# Nanobody mutations at the sheet face of a MoaD/ThiS family protein

The site on this MoaD/ThiS family protein from a Deltaproteobacteria bacterium poses a mixed chemical problem. Its strands expose aromatic and aliphatic side chains, while an adjoining loop carries lysines, so a binder must cover a nonpolar surface with positive charge at its edge.

Target sequence: MKVRVQFHGILADWMGRTRAEIELPEGGTFADLLSEIKNRFRSAMPPQLKNKDQETFNRALWAMRGKEKLSDPDARLSEGDEVQFFLSLAGG

Starting nanobody sequence: QVQLVESGGGLVQAGGSLRLSCAASGSDFEILYGGWYRQAPGKQRELVAAIEVDDETNYADSVKGRFTLSRDNAKNTVYLQMNSLKPEDTAVYYCNVFIDGEYWGQGTQVTVSS

In silico complex, binder last:
Amino acid sequence: MKVRVQFHGILADWMGRTRAEIELPEGGTFADLLSEIKNRFRSAMPPQLKNKDQETFNRALWAMRGKEKLSDPDARLSEGDEVQFFLSLAGG
Amino acid sequence: QVQLVESGGGLVQAGGSLRLSCAASGSDFEILYGGWYRQAPGKQRELVAAIEVDDETNYADSVKGRFTLSRDNAKNTVYLQMNSLKPEDTAVYYCNVFIDGEYWGQGTQVTVSS
């Protein structure tokens, strides 16, 4: 299934694009999306994110689908979902 | 079309205060995310403070306890109260909001003299 992502703020500069389409297995979760983003865009990332473990990477971002914050790593995604990503200050 | 009006910048002595405002004009929707970035000469732009869709507020370590971010959705405005200002706070400050998409302010200069 395909999920569309948008990167906002300086995160867009770090990823080298404002938008991407991410392919996930059917039944893919928010955690799967975060892992795929980290893996696909690793080479474009600044040192603050580039060689961090998955949990540190996940805390550097927050996400929203529609008007709802995506917080649950087990939240299921659907074909054609659009997820907005922002840099988080809470994770350090 | 949404436009952002930034105000409140200027010159202030160390230890002083400024209040930045960022008002979204022409919007029928609430601000879902509001934040402030800053960029000092020769430095990368950095996120200073943000208020998320669930009203969670977060601050860069360098400004915690000195800066306070708030949102007034009735006025479609985000505020940054900056207290105990230091020369290292000198930068151009940019408002960044998400409504039906992402919008950036033009930037306002904050200069803190010693």
């Amino acid at each position: 299934m395909k999920v569309r992502v948008q990167f906002h703020g300086i995160l867009a500069d770090w990823m080298g694009r404002t938008r991407a389409e991410i392919e996930l297995p059917e039944g893919g979760t928010f955690a799967d999306l975060l892992s795929e983003i980290k893996n696909r865009f690793r080479s474009a990332m600044p040192p603050q994110l580039k060689n961090k473990d998955q949990e540190t990477f996940n805390r550097a971002l927050w996400a929203m689908r529609g008007k709802e914050k995506l917080s649950d790593p087990d939240a299921r995604l659907s074909e054609g979902d659009e997820v907005q990503f922002f840099l988080s200050l809470a994770g350090g | 079309q949404v436009q952002l009006v930034e105000s409140g910048g200027g010159l202030v002595q160390a230890g002083g205060s400024l209040r930045l405002s960022c008002a979204a004009s022409g919007s029928d929707f609430e601000i879902l995310y509001g934040g402030w970035y800053r960029q000092a000469p020769g430095k990368q732009r950095e996120l200073v403070a943000a208020i998320e869709v669930d009203d969670e507020t977060n601050y860069a370590d360098s400004v915690k306890g000195r800066f306070t971010l708030s949102r007034d959705n009735a006025k479609n405005t985000v505020y940054l109260q900056m207290n105990s200002l230091k020369p290292e706070d000198t930068a151009v400050y940019y408002c960044n909001v998400f409504i039906d998409g992402e919008y950036w302010g033009q930037g306002t200069q904050v200069t803190v003299s010693s």

Every verdict on binding comes from a computed assessment of the interface, and the structures are likewise predicted, not measured. Numbering is sequential along each chain, without an antibody scheme. All mutations are in the nanobody, and each mutant is compared with the reference, the best design up to that point.

## CDR2 and CDR3 across the sheet

The mutant combining E56N and N58L in CDR2 with F98Y in CDR3 is predicted to bind far more weakly than the starting design. Originally, Glu56 forms a salt bridge with target Lys69, Asn58 lies against target Leu89 and Ala90, and Phe98 covers target His8, Met64, Gln84 and Phe86. The mutant has no reliable pose, and the loss cannot be assigned to one mutation.

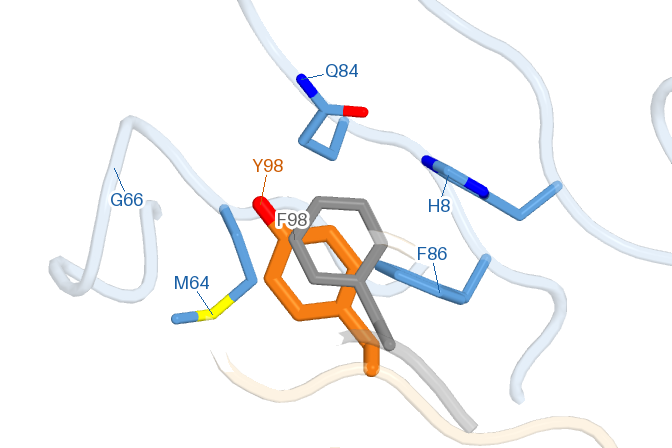
F98Y near target His8, Met64, Gln84 and Phe86, with the old side chain in gray, the new one in orange and target residues in blue. The close-ups each come from a single predicted structure, whose polar contacts are dashed; only those that persist from model to model count as bonds in the text.

A50L, alone in CDR2, is predicted to impair binding severely. Ala50 only grazes target Leu89, and with leucine the complex cannot be modelled with confidence. The position probably has too little room for a bulky side chain.

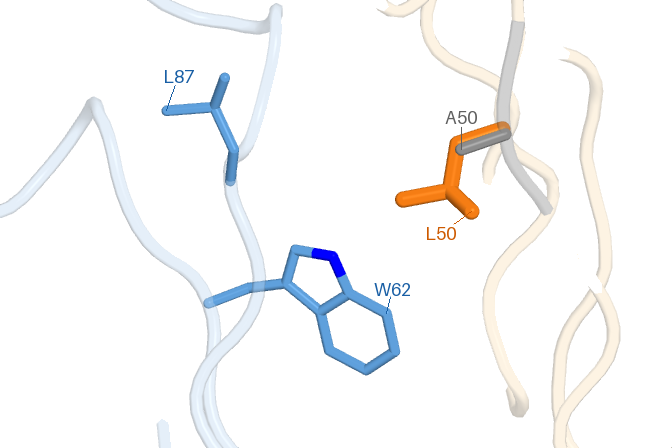
A50L beside target Trp62 and Leu87.

With E52D in CDR2 and F98Y, computed binding goes up. The shorter Asp52 retains the salt bridge to target Lys69 and the contact with Trp62, and now also packs against the lysine. Tyr98 keeps target His8, Gln84 and Phe86 but leaves Met64. Nanobody Tyr33 gains a hydrogen bond to the backbone of target Leu87, and Ala50 and Glu56 settle against Trp62, although Val53 loses some packing and Asp54 its salt bridge. Both mutations enter the reference, their separate contributions unknown.

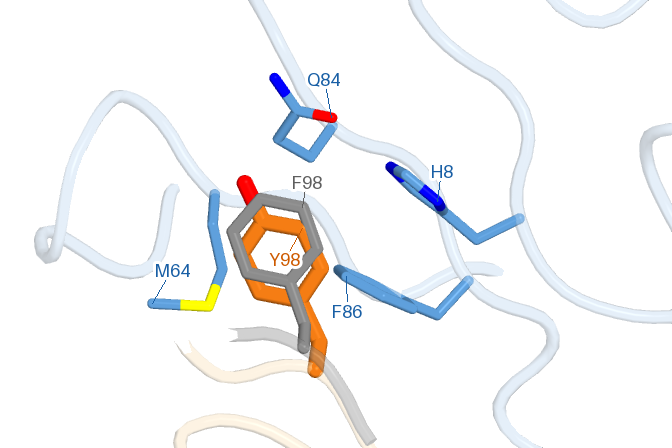
F98Y with target His8, Met64, Gln84 and Phe86.

Y59M in CDR2 and N96Q in CDR3 are together predicted to diminish binding. Nanobody residue 59 brushes target Leu89 before and after, while residue 96 trades a marginal contact with target Gly9 for equally faint ones with His8 and Phe86. These contacts do not explain the decline.

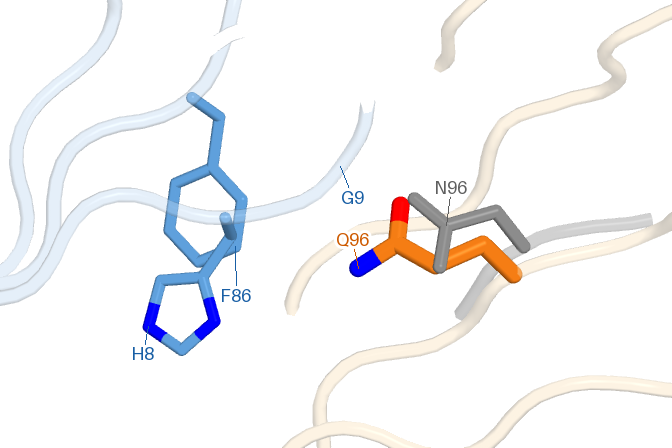
N96Q near target His8, Gly9 and Phe86.

Combining A50F and D54E in CDR2 with Y98I is predicted to destabilize the complex greatly. In the reference, Ala50 rests on target Trp62, Asp54 hardly reaches Lys69, and Tyr98 lies over His8, Gln84 and Phe86. No dependable pose remains. Crowding at position 50 would agree with A50L, but losing the ring at 98 may also matter.

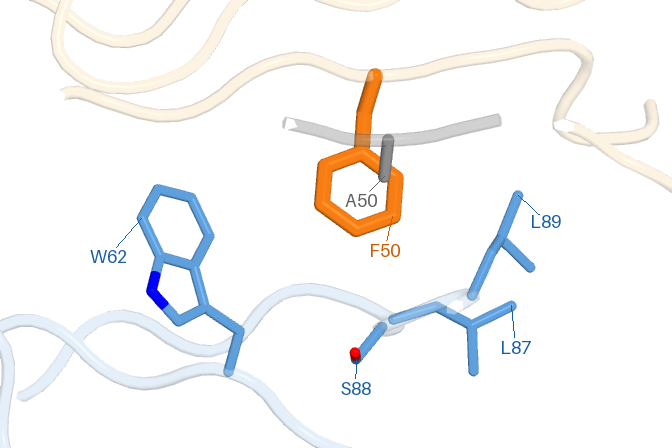
A50F among target Trp62, Leu87, Ser88 and Leu89.

## The CDR loops around target Trp62, Met64 and Lys69

Computed binding falls steeply with Y33I in CDR1 plus D52Q and D54I in CDR2. The mutations remove the Tyr33 ring, which packs on target Trp62 and Phe86, its hydrogen bond to the Leu87 backbone, and two acids near Lys69, including the salt-bridging Asp52. The mutant's placement is uncertain, so these effects cannot be separated.

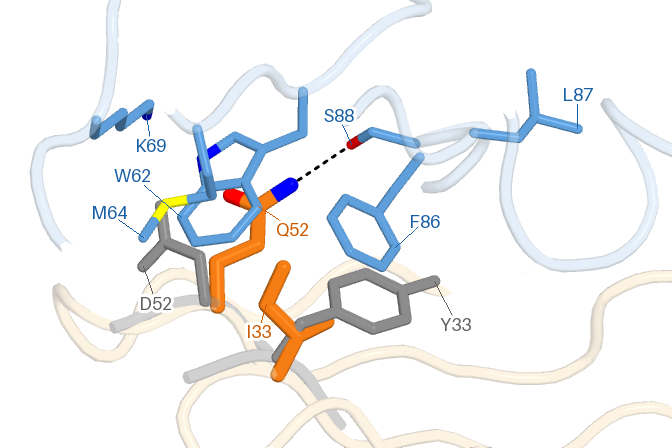
Y33I and D52Q near target Trp62, Met64, Lys69, Phe86 and Leu87.

The mutant carrying V53Y and D54E in CDR2 and E102Q in CDR3 is also predicted to bind much more weakly, and lacks a credible pose. In the reference, Val53 touches target Met64, Asp54 is peripheral, and Glu102 packs on His8 while hydrogen bonding to the Gly9 backbone. Added bulk at 53 and lost charge at 102 are both possible causes.

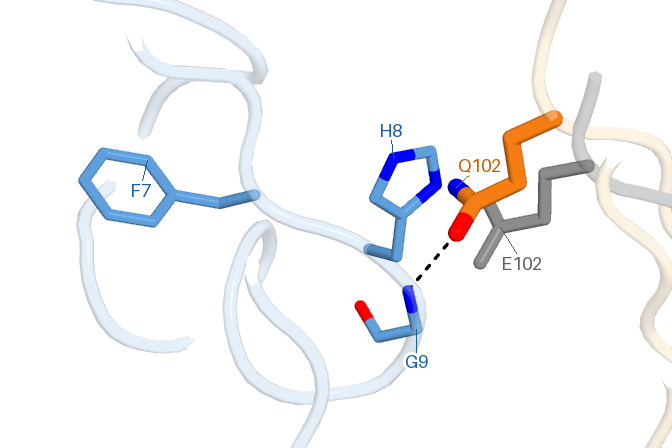
E102Q beside target Phe7, His8 and Gly9.

L32Y in CDR1, with E56N and N96T, is predicted to impair binding. Tyr32 meets target Met64 and Lys67 just as leucine does. Asn56, however, gives up the salt bridge to Lys69 and most contact with Trp62. Thr96 makes no lasting contact, and nanobody Val53 leaves Met64. The missing ion pair is a plausible contributor, though it is not tested alone.

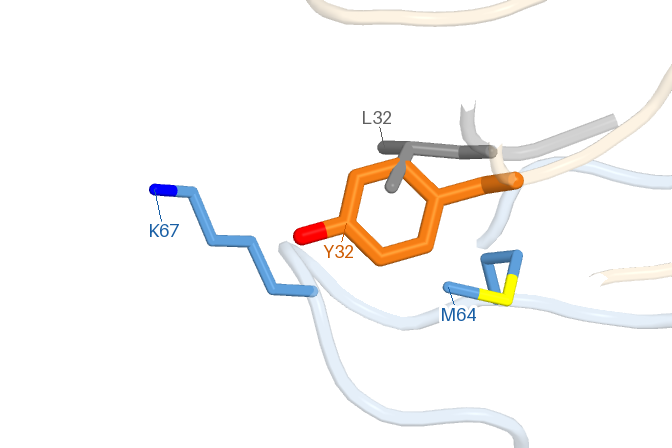
L32Y against target Met64 and Lys67.

V53L and N58S leave computed binding essentially unchanged. Leu53 extends from target Met64 to Lys69. Ser58 shifts its hydrogen bond from the backbone of target Ser88 to that of Leu89 and picks up Trp62. Nanobody Tyr98 regains Met64, but Leu32 loses Lys67 and Glu56 stops packing on Trp62. Gains and losses seem to cancel, and the reference stays.

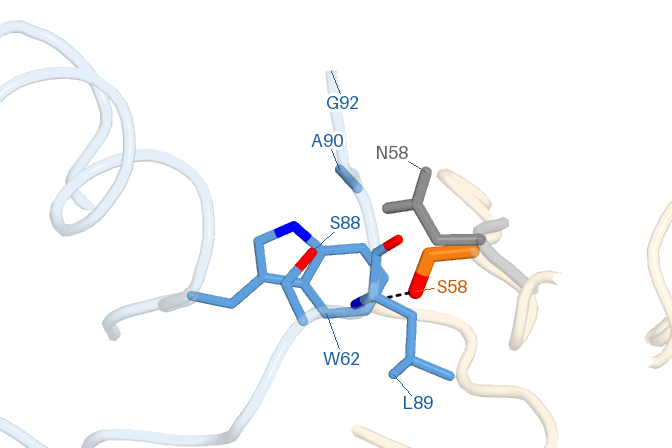
N58S near target Trp62, Ser88, Leu89 and Ala90.

The single CDR2 mutation I51T is predicted to diminish binding. Both side chains scarcely touch target Trp62, so the contacts offer no explanation. Isoleucine may instead support the loop from within the nanobody.

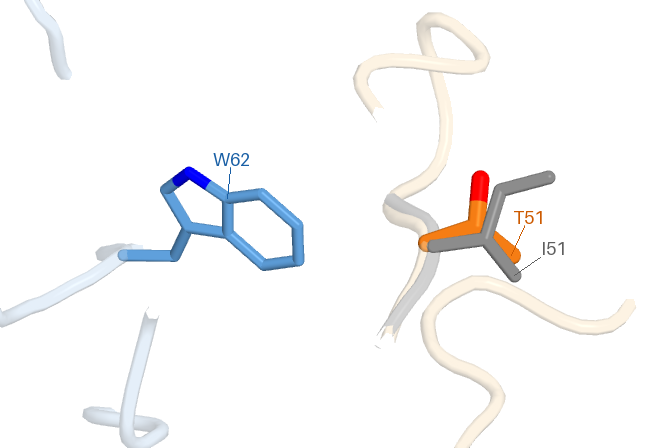
I51T near target Trp62.

## The aromatic patch around target Phe86

Y33F, D54T and Y98R together are predicted to weaken binding drastically, with no trustworthy pose. Phe33 lacks the hydroxyl that could bond to the target Leu87 backbone, and Thr54 replaces a peripheral acid. Arg98 substitutes a flexible cation for the ring over target His8 and Phe86, probably a poor match for that surface.

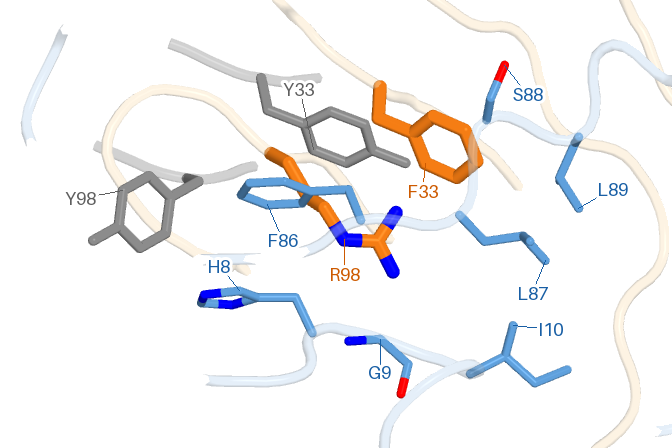
Y98R and Y33F near target His8, Phe86 and Leu87.

For D52N, E56Q and Y98R, computed binding again drops sharply and the pose is unresolved. Both salt bridges to target Lys69 lose their acids, and the ring at nanobody position 98 is gone. The shift toward positive charge may be unfavorable near the target's lysines.

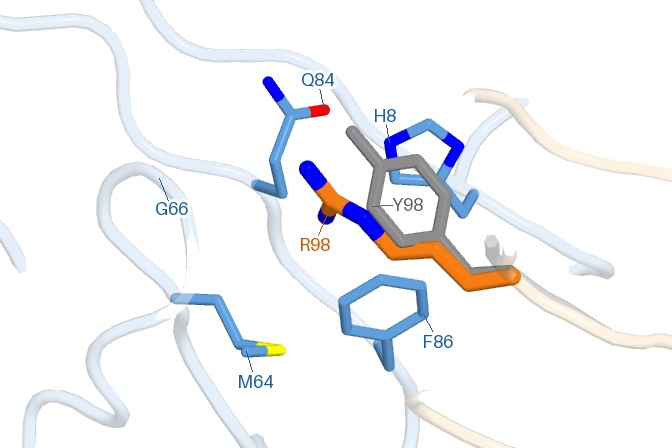
Y98R, laid onto the earlier design's pose, with target His8, Met64, Gln84 and Phe86.

D28T and G34A in CDR1, combined with Y98F, are predicted to boost binding. Neither CDR1 position holds a steady target contact before or after, and Phe98 covers the same target His8, Gln84 and Phe86 as tyrosine. The contacts leave the gain unexplained, although alanine could stiffen the backbone next to nanobody Tyr33. All three mutations pass into the reference.

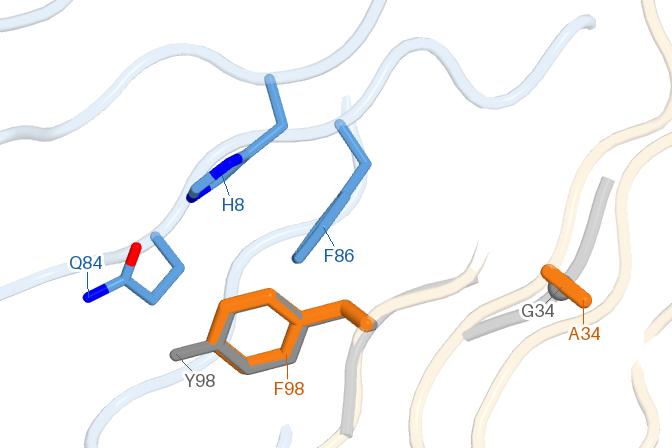
Y98F and G34A, shown with target His8, Gln84 and Phe86.

Y33I on its own is predicted to improve binding. Isoleucine forfeits the hydrogen bond to the target Leu87 backbone, but keeps Trp62 and Phe86 and adds Met64. Nonpolar packing appears to outweigh the polar contact here, suggesting that the earlier loss with Y33I arose from its companion mutations or background. Ile33 joins the reference.

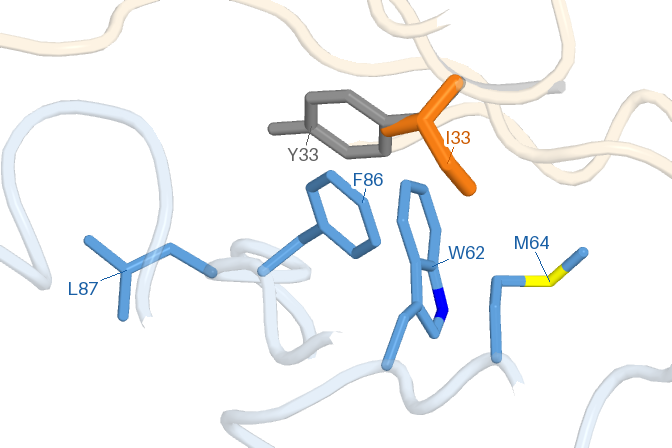
Y33I among target Trp62, Met64, Phe86 and Leu87.

## Nanobody CDR2 and its neighbors over target Trp62

D52F alone is predicted to destabilize the complex markedly. Asp52 packs on target Trp62 and Lys69 and pairs with the lysine's charge, whereas Phe52 reaches only Trp62. Nanobody Glu56 gains a hydrogen bond to Trp62 and Phe98 gains Met64, but in this setting the ring apparently buries too little to repay the lost Lys69 contacts.

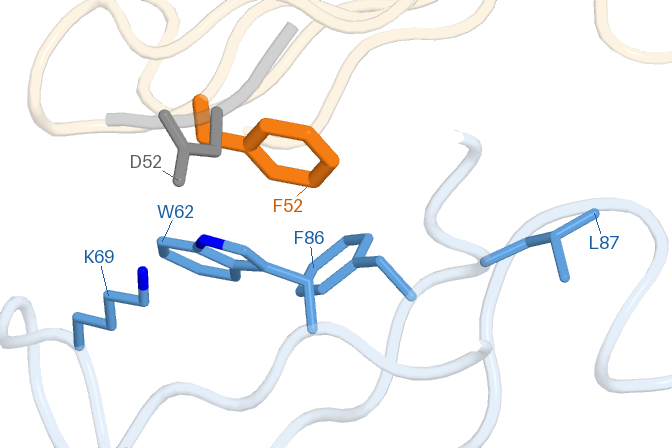
D52F near target Trp62, Lys69, Phe86 and Leu87.

The mutant with I33Y, D52F and F98Y is predicted to bind more tightly than the reference. Phe52 now lies against target Trp62, Ala63, Met64, Lys69 and Phe86. Tyr33 keeps Trp62 and Phe86 but releases Met64, which Tyr98 picks up. Nanobody Asp54 forms a salt bridge with Lys69 and Glu56 hydrogen bonds to Trp62, while Asn58 loses Ala90. The contrast with D52F alone suggests that one or both tyrosines let the phenylalanine seat fully. This mutant becomes the reference.

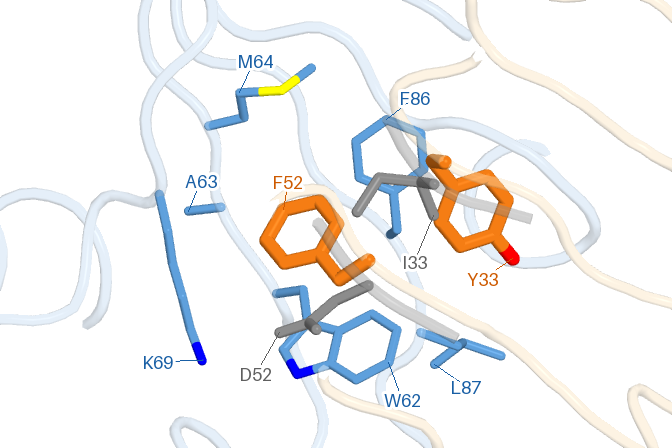
D52F and I33Y with target Trp62, Ala63, Met64, Lys69 and Phe86.

With A50V, Y59P and E102G, computed binding goes down substantially. Val50 contacts target Leu89 instead of Trp62, and nanobody Phe52 loses Ala63, Met64 and Lys69. Pro59 remains marginal, while Gly102 loses the hydrogen bond to target Gly9 and nearly all contact with His8. Extra bulk at 50 may displace Phe52, but the other mutations could share responsibility.

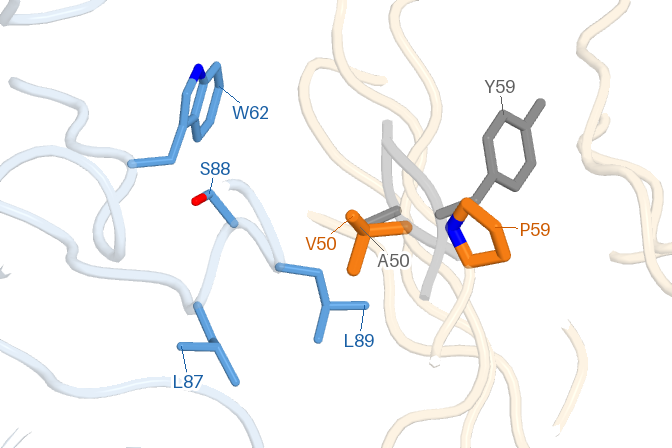
A50V and Y59P near target Trp62, Leu87, Ser88 and Leu89.

## What the predictions favor

The best design is the I33Y, D52F, F98Y mutant, which differs from the start by D28T, G34A, E52F and F98Y. Its interface is modelled with confidence, and it is predicted to bind far more tightly than the starting nanobody.

Final sequence: QVQLVESGGGLVQAGGSLRLSCAASGSTFEILYAGWYRQAPGKQRELVAAIFVDDETNYADSVKGRFTLSRDNAKNTVYLQMNSLKPEDTAVYYCNVYIDGEYWGQGTQVTVSS

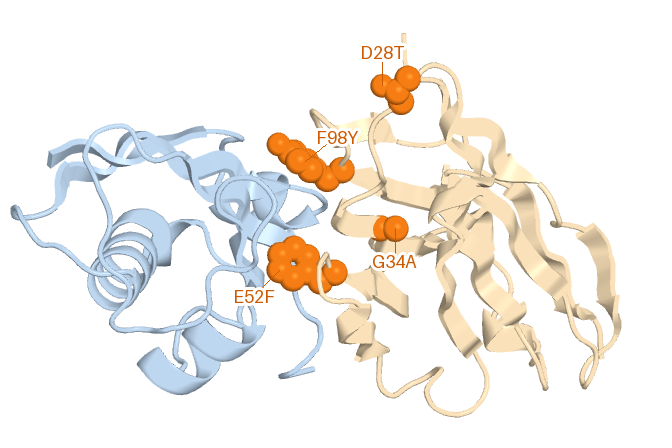
The final complex, with the target in pale blue, the nanobody in pale orange and side chains that differ from the start as orange spheres.

The predictions favor nonpolar coverage of target Trp62, Met64 and Phe86 by nanobody positions 33, 52 and 98, chosen as a set. Phe52 is favored alongside Tyr33 and Tyr98, whereas Asp52 is preferred with Ile33 and Phe98. Every improved design has an aromatic ring at 98.

Around this core, the best design pairs Asp54 and Glu56 with target Lys69, and uses Asn58 and Glu102 to hydrogen bond to the target backbone. Leu32 and Val53 add packing on Met64, while framework Tyr37, Leu47 and Trp104 cover target Gly9, Ile10, Leu87 and Leu89.

Single mutations argue against leucine at 50, threonine at 51, and Phe52 without its partners. Combined mutants suggest, less directly, keeping position 50 as small as alanine, retaining the acids at 56 and 102, and avoiding arginine or isoleucine at 98.